The target is a phosphoesterase from Bacillota, or possibly one domain of it.

Target sequence: MKVLIVSDTHGKENTLDEVLLRETPFDVLIHCGDVEGQEDYLEAALDCPAYIVAGNNDFFSDLDRELEIDLAGTKVLITHGHNYGVSLDPAELIDEAASRGISVVFFGHTHKPVILRRGNITAVNPGSLSYPRQEGRTPSYAVLDIDRQGKFHFKIKYMTA

The site comprises target residues E13, D17, L20 to E23, D40, Y41, A44 and A45 in helices, and T24, P25, L46 and D47 in loops. The starting design is an 87-residue minibinder with two helices of interest.

Starting sequence: NRFIRKLRRFIRRLQRFIELAEEAIEEEEEYEREEAGEEEEEEDEEDENGEMTREERRERRRRLERLVRRLERAIRIARVALYLHHQ

The two are predicted to dock like this:
Amino acid sequence: MKVLIVSDTHGKENTLDEVLLRETPFDVLIHCGDVEGQEDYLEAALDCPAYIVAGNNDFFSDLDRELEIDLAGTKVLITHGHNYGVSLDPAELIDEAASRGISVVFFGHTHKPVILRRGNITAVNPGSLSYPRQEGRTPSYAVLDIDRQGKFHFKIKYMTA
Amino acid sequence: NRFIRKLRRFIRRLQRFIELAEEAIEEEEEYEREEAGEEEEEEDEEDENGEMTREERRERRRRLERLVRRLERAIRIARVALYLHHQ
Repeated sequence: MKVLIVSDTHGKENTLDEVLLRETPFDVLIHCGDVEGQEDYLEAALDCPAYIVAGNNDFFSDLDRELEIDLAGTKVLITHGHNYGVSLDPAELIDEAASRGISVVFFGHTHKPVILRRGNITAVNPGSLSYPRQEGRTPSYAVLDIDRQGKFHFKIKYMTA
Repeated sequence: NRFIRKLRRFIRRLQRFIELAEEAIEEEEEYEREEAGEEEEEEDEEDENGEMTREERRERRRRLERLVRRLERAIRIARVALYLHHQ
């Protein structure tokens, strides 16, 4: 199973469309927030499930602020993260996931890609396709491969010129 | 009219995405023609070298073709909405 994870696209079209094509085929899309009106486009374009949460700039949308989903038997939390102070430290978000018995968390907001492992919990931020803030400022996203044994393999990928 | 402008922009985005997807389909077709020119006697026992297998490339092409059909349907629906709005 292949999962494409993007975040903080802020309504910009070109890089998102390139990633969708580059990573086809994939089985699930996860969008960690600040989608800013692209949710209808993603629903129309994709032939697979899309799990999209509201970010801090999606105030007037009908999107859920958080989603808990099942990926191949694993409970996963999807949140933009702004309500957990992830700009300072994702520790509060990781503690919240632990309290719910959740081992995988996808978040956004910081515009900086990261894969963090603490105990049995993995927290992944794909970064931003539109406004990257890490050094180098290259648009980024994440890919999750779930193998036949159900093991999760995460990778941050970059849109280099 | 704001509704008309938004719907036309939506159609143009879908059209551009179709063009990109069709280019990707053409690249897969060229790969398949080059593979078909090789006389391979191997049955469907795959070389597991970590690169995309022949079967994986066929799946990619099928998914891209399905994507194009969905986008074309979405454009047809949007064009009907534009036509009815002008009535």

All structures and outcomes here are computed predictions, untested by experiment. Every edit is made to the binder, and each candidate is built on and compared with the current lead. This is initially the starting design, which cannot be placed on the target with confidence.

With R60H installed in helix 2, the design is predicted to be an inferior binder. Neither version has a reliable pose, so contacts cannot explain the difference.

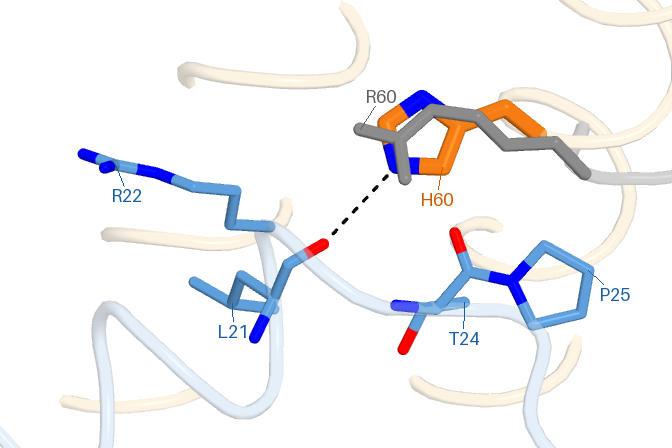
R60H near target L21, R22, T24 and P25, with the old side chain gray, the new one orange and target residues blue. These views use one predicted model apiece and draw its polar contacts as dashes; the text goes by what most predictions agree on, which may be fewer bonds.

If the binder undergoes E42D/R60H, its complex is predicted to form less readily. The added edit shortens an acidic loop side chain, and the pose stays uncertain.

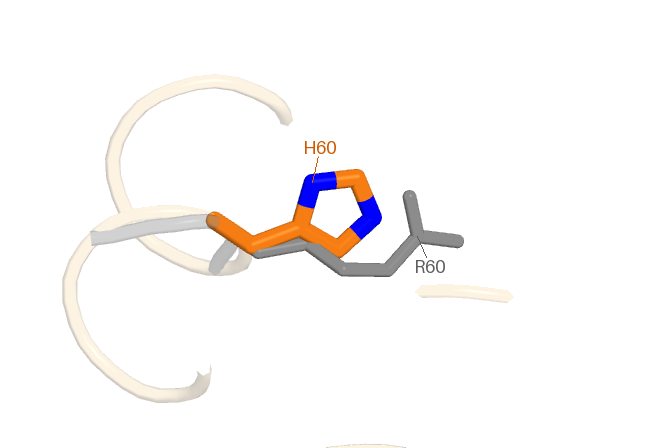
R60H in the E42D/R60H candidate, with the old binder laid onto the new pose and no target residue close enough to draw.

In terms of predicted binding, I18L is a large improvement and becomes the current lead. The binder now takes a defined pose, although L18, in helix 1, makes no lasting contact with the target. Leucine favors helices more than isoleucine does, so the benefit may come through the binder's own fold.

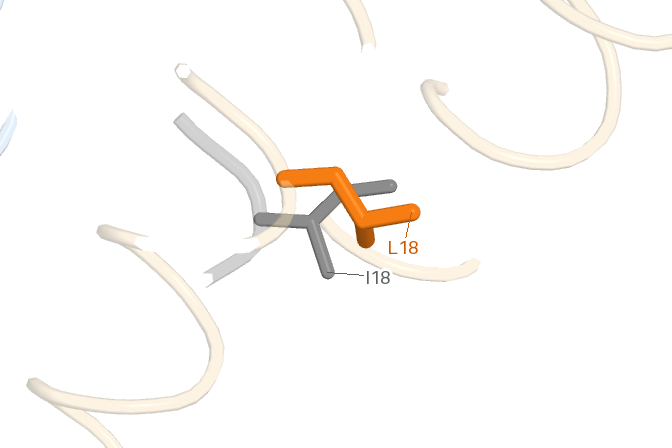
I18L, with no target residue close enough to draw.

With R60H installed on this new lead, the design is expected to be a far inferior binder. R60 hydrogen-bonds to the backbone of target L21 and T24 and rests against P25, whereas the histidine version has no dependable pose. The shorter side chain may be unable to supply that anchorage in this setting.

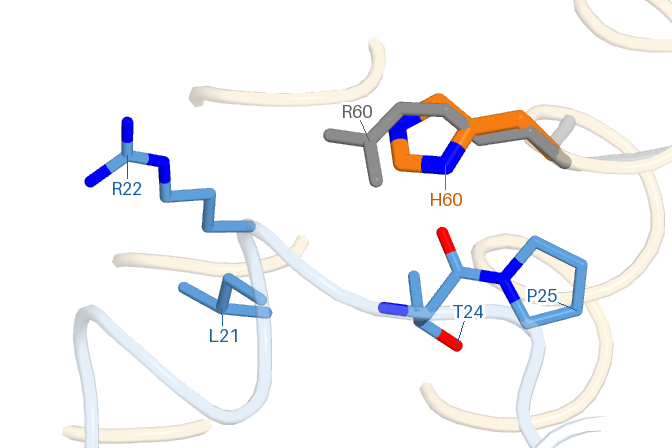
R60H beside target L21, R22, T24 and P25.

If the binder undergoes R60Q, its complex is predicted to form far less readily. Glutamine can donate hydrogen bonds but lacks arginine's reach and charge, which may be why the pose again becomes uncertain.

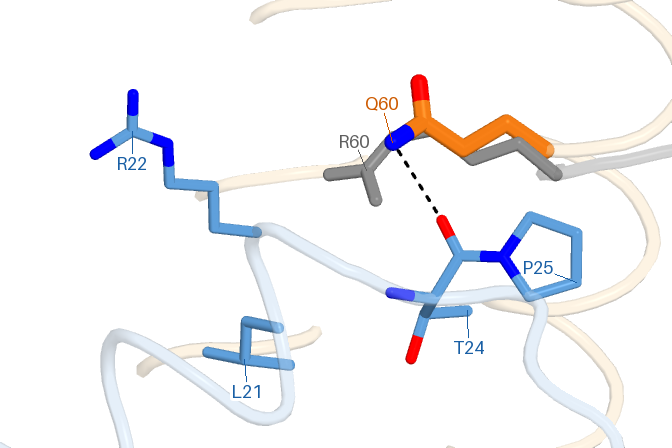
R60Q beside target L21, R22, T24 and P25.

For modelled binding, E72R is neither a gain nor a loss, and it is not kept. This helix 2 position makes no persistent target contact with either charge. A salt bridge appears between binder R63 and target D27, without evident benefit.

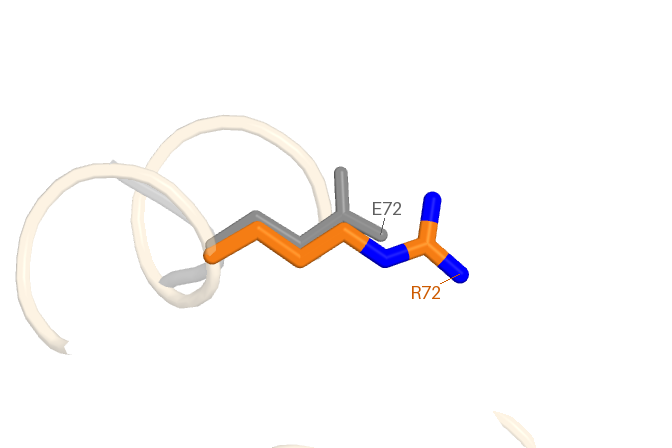
E72R, with no target residue within drawing range.

With L71F installed, the design is predicted to be a much poorer binder. L71, in helix 2, packs against target A45, and the phenylalanine version cannot be confidently placed. A rigid ring may be too bulky for this close approach to the target helix.

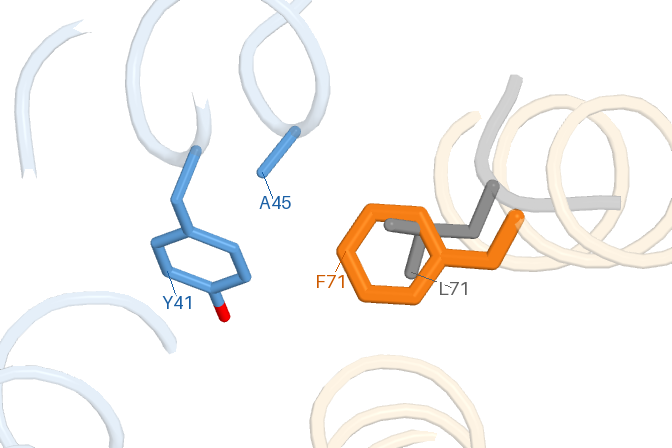
L71F near target Y41 and A45.

If the binder undergoes L71Y, its complex is expected to form much less readily. A second aromatic replacement for the leucine on target A45 also leaves the pose unresolved, consistent with limited room.

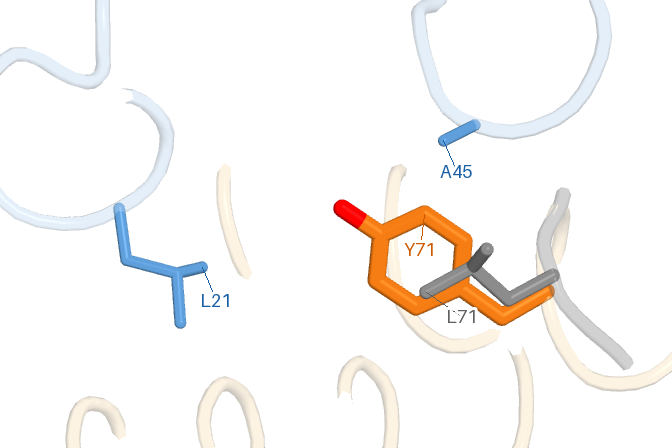
L71Y near target L21 and A45.

In terms of predicted binding, L14M/L71M is a step backward. In helix 1, M14 extends the leucine's contact with target Y41 to A44 and A45, but M71 loses its hold on A45. Binder F10 gains packing on target A44 and binder L67 on target L46, while binder R13 loses its salt bridge to target E13. The losses may outweigh the added packing, though neither edit can be blamed alone.

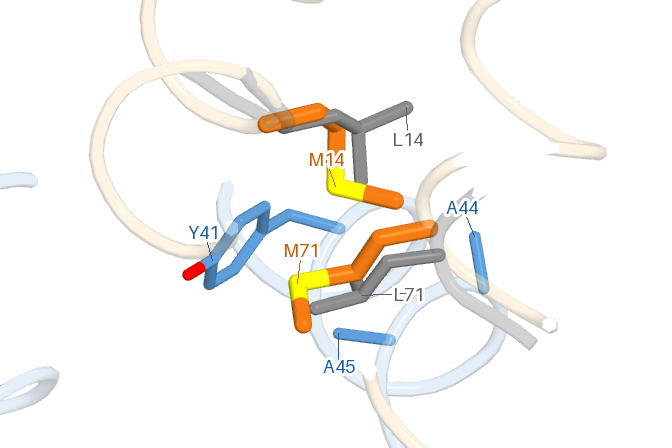
L14M/L71M beside target Y41, A44 and A45.

With F17Y installed, the design is predicted to be a far weaker binder. F17, in helix 1, lies against target D17, L20, L21, Y41 and A45, and with tyrosine no reliable pose remains. This largely nonpolar patch probably offers the added hydroxyl too little space or no suitable partner.

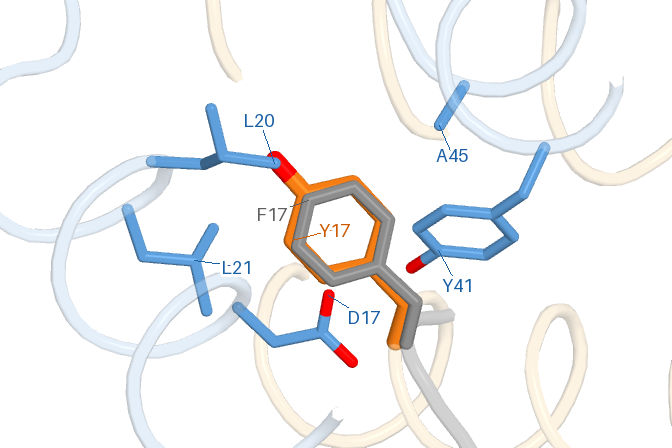
F17Y among target D17, L20, L21, Y41 and A45.

If the binder undergoes R16H/L64F, its complex is modelled to form far less readily. R16, in helix 1, only grazes target E13 and N14, while L64, in helix 2, packs on target T24. The pose becomes uncertain, perhaps through crowding at T24, lost charge near E13, or both.

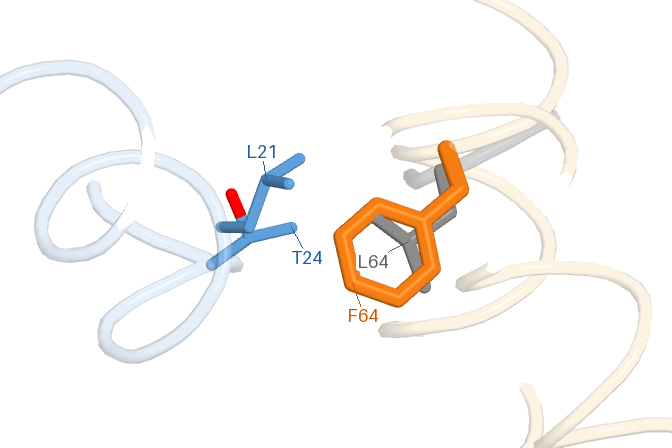
L64F near target L21 and T24.

For predicted binding, R60A/R66N is a large step backward. The pair removes the side chain that hydrogen-bonds to the backbone of target L21 and T24, along with the helix 2 arginine that forms a salt bridge with target D47. No dependable pose survives. Earlier edits show that position 60 is sensitive in this lead, but the share due to R66N is unknown.

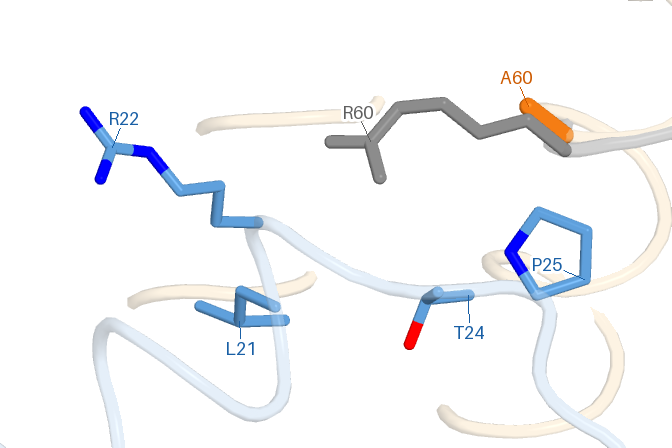
R60A beside target L21, R22, T24 and P25.

With R63G installed, the design is predicted to be a far superior binder and becomes the current lead. R63, in helix 2, packs on target P25, hydrogen-bonds to the F26 backbone and pairs with D47, whereas glycine only brushes T24 and P25. The salt bridges from binder R13 to target E13 and from binder R66 to target D47 also disappear, as does the packing of binder E59 on target P25.

In exchange, binder F10 packs on target A44, binder L14 on target A45, and binder R60 reaches the backbone of target R22. Removing a long side chain may let the helices settle more closely, with a better fit outweighing the lost ion pairs.

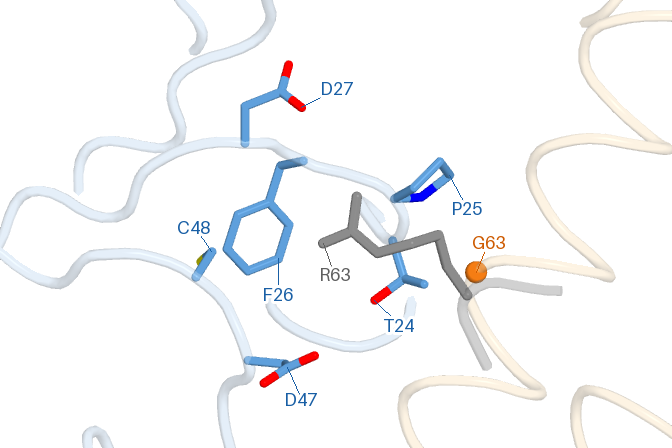
R63G near target T24, P25, F26, D27 and D47.

If the binder undergoes F10L/R70H, its complex is predicted to form more readily, and both edits enter the current lead. In helix 1, L10 keeps the phenylalanine's contact with target Y41 but gives up D40 and A44. In helix 2, H70 retains the arginine's hydrogen bonds to the backbone of target A44 and L46 and its packing on L46 and D47, drops the bond to E43, and adds packing on A45.

Binder R13 regains its salt bridge to target E13 and hydrogen-bonds to Y41, while binder L14 gains contact with target A44 as binder A74 loses it. The smaller side chains may seat better around the target helix, but their separate contributions are unknown.

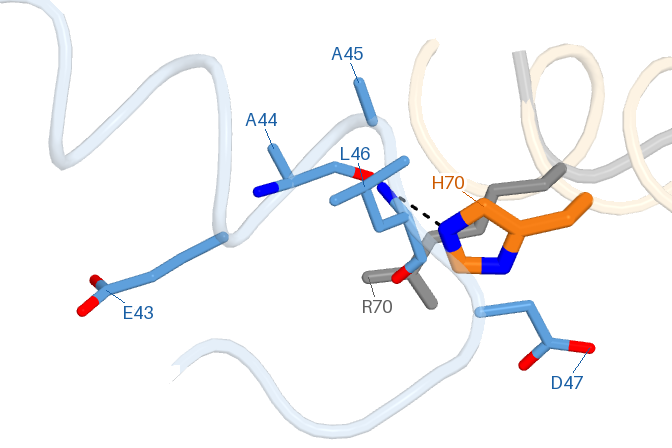
R70H beside target E43, A44, A45, L46 and D47.

In terms of predicted binding, E59A/R60H is neither a gain nor a loss, so the current lead stands. Position 59, in helix 2, only skims target P25 in either form. H60 keeps the hydrogen bond to the backbone of target T24, loses those to L21 and R22, and packs on R22 instead. Binder L10 gains contact with target A44, and binder L64 with target L21. Histidine is thus tolerated here, perhaps because the intervening edits steady the interface, although E59A could also contribute.

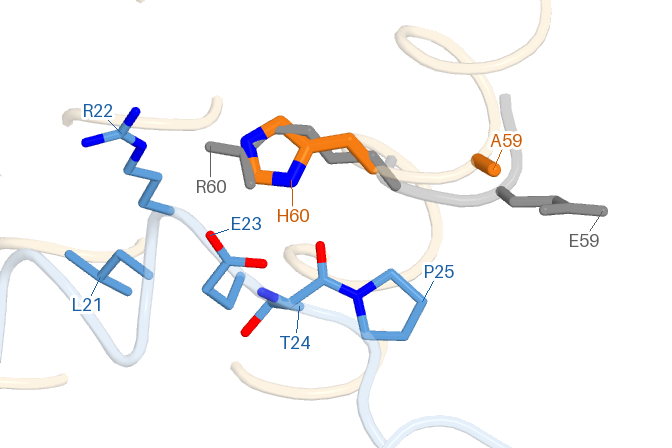
E59A/R60H beside target L21, R22, E23, T24 and P25.

With A81E installed, the design is expected to be an equivalent binder, and the edit is not retained. Neither side chain at this helix 2 position engages the target steadily, which probably explains why the added charge matters little.

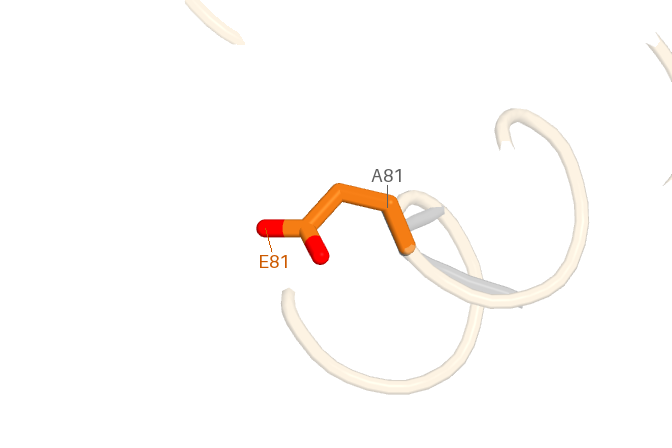
A81E, with no target residue near enough to show.

If the binder undergoes E22Q, its complex is predicted to form about as readily, and the current lead is unchanged. The edit removes a charge from helix 1 at a position with no sustained target contact before or after.

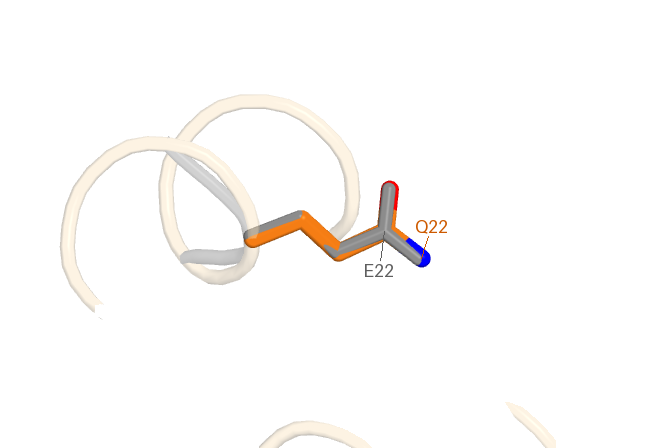
E22Q, with no target residue within drawing range.

The best design overall carries F10L/I18L/R63G/R70H. It has a confidently modelled interface and is predicted to bind far better than the starting design.

Final sequence: NRFIRKLRRLIRRLQRFLELAEEAIEEEEEYEREEAGEEEEEEDEEDENGEMTREERRERRRGLERLVRHLERAIRIARVALYLHHQ

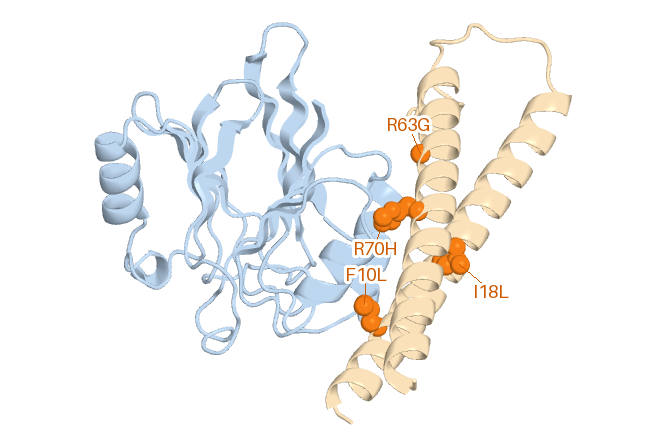
The whole final complex, with the target pale blue, the binder pale orange and side chains that differ from the start as orange spheres.

For this target, the predictions favor a close-fitting nonpolar center. Binder F17 covers target L20, L21, Y41 and A45, with binder L10 and L14 against Y41, L71 against A45, L64 against T24 and L20 against D17. Around this center they favor positive charges from binder R13 and R16 facing target E13, with R13 also pairing with target D17. They also favor hydrogen-bond donors for the target's backbone: binder R60 at L21, R22 and T24, and binder H70 at A44 and L46. Glycine is preferred to arginine at binder position 63, and leucine to isoleucine at position 18, outside the interface.

The predictions disfavor tyrosine at binder position 17 and aromatic rings at 71, as well as the pairs L14M/L71M and R16H/L64F. Shortening R60 is risky, being tolerated only as histidine alongside E59A in the improved design. Charge changes at binder positions 22, 72 and 81 make little predicted difference, and an extra salt bridge is no assurance of a better design.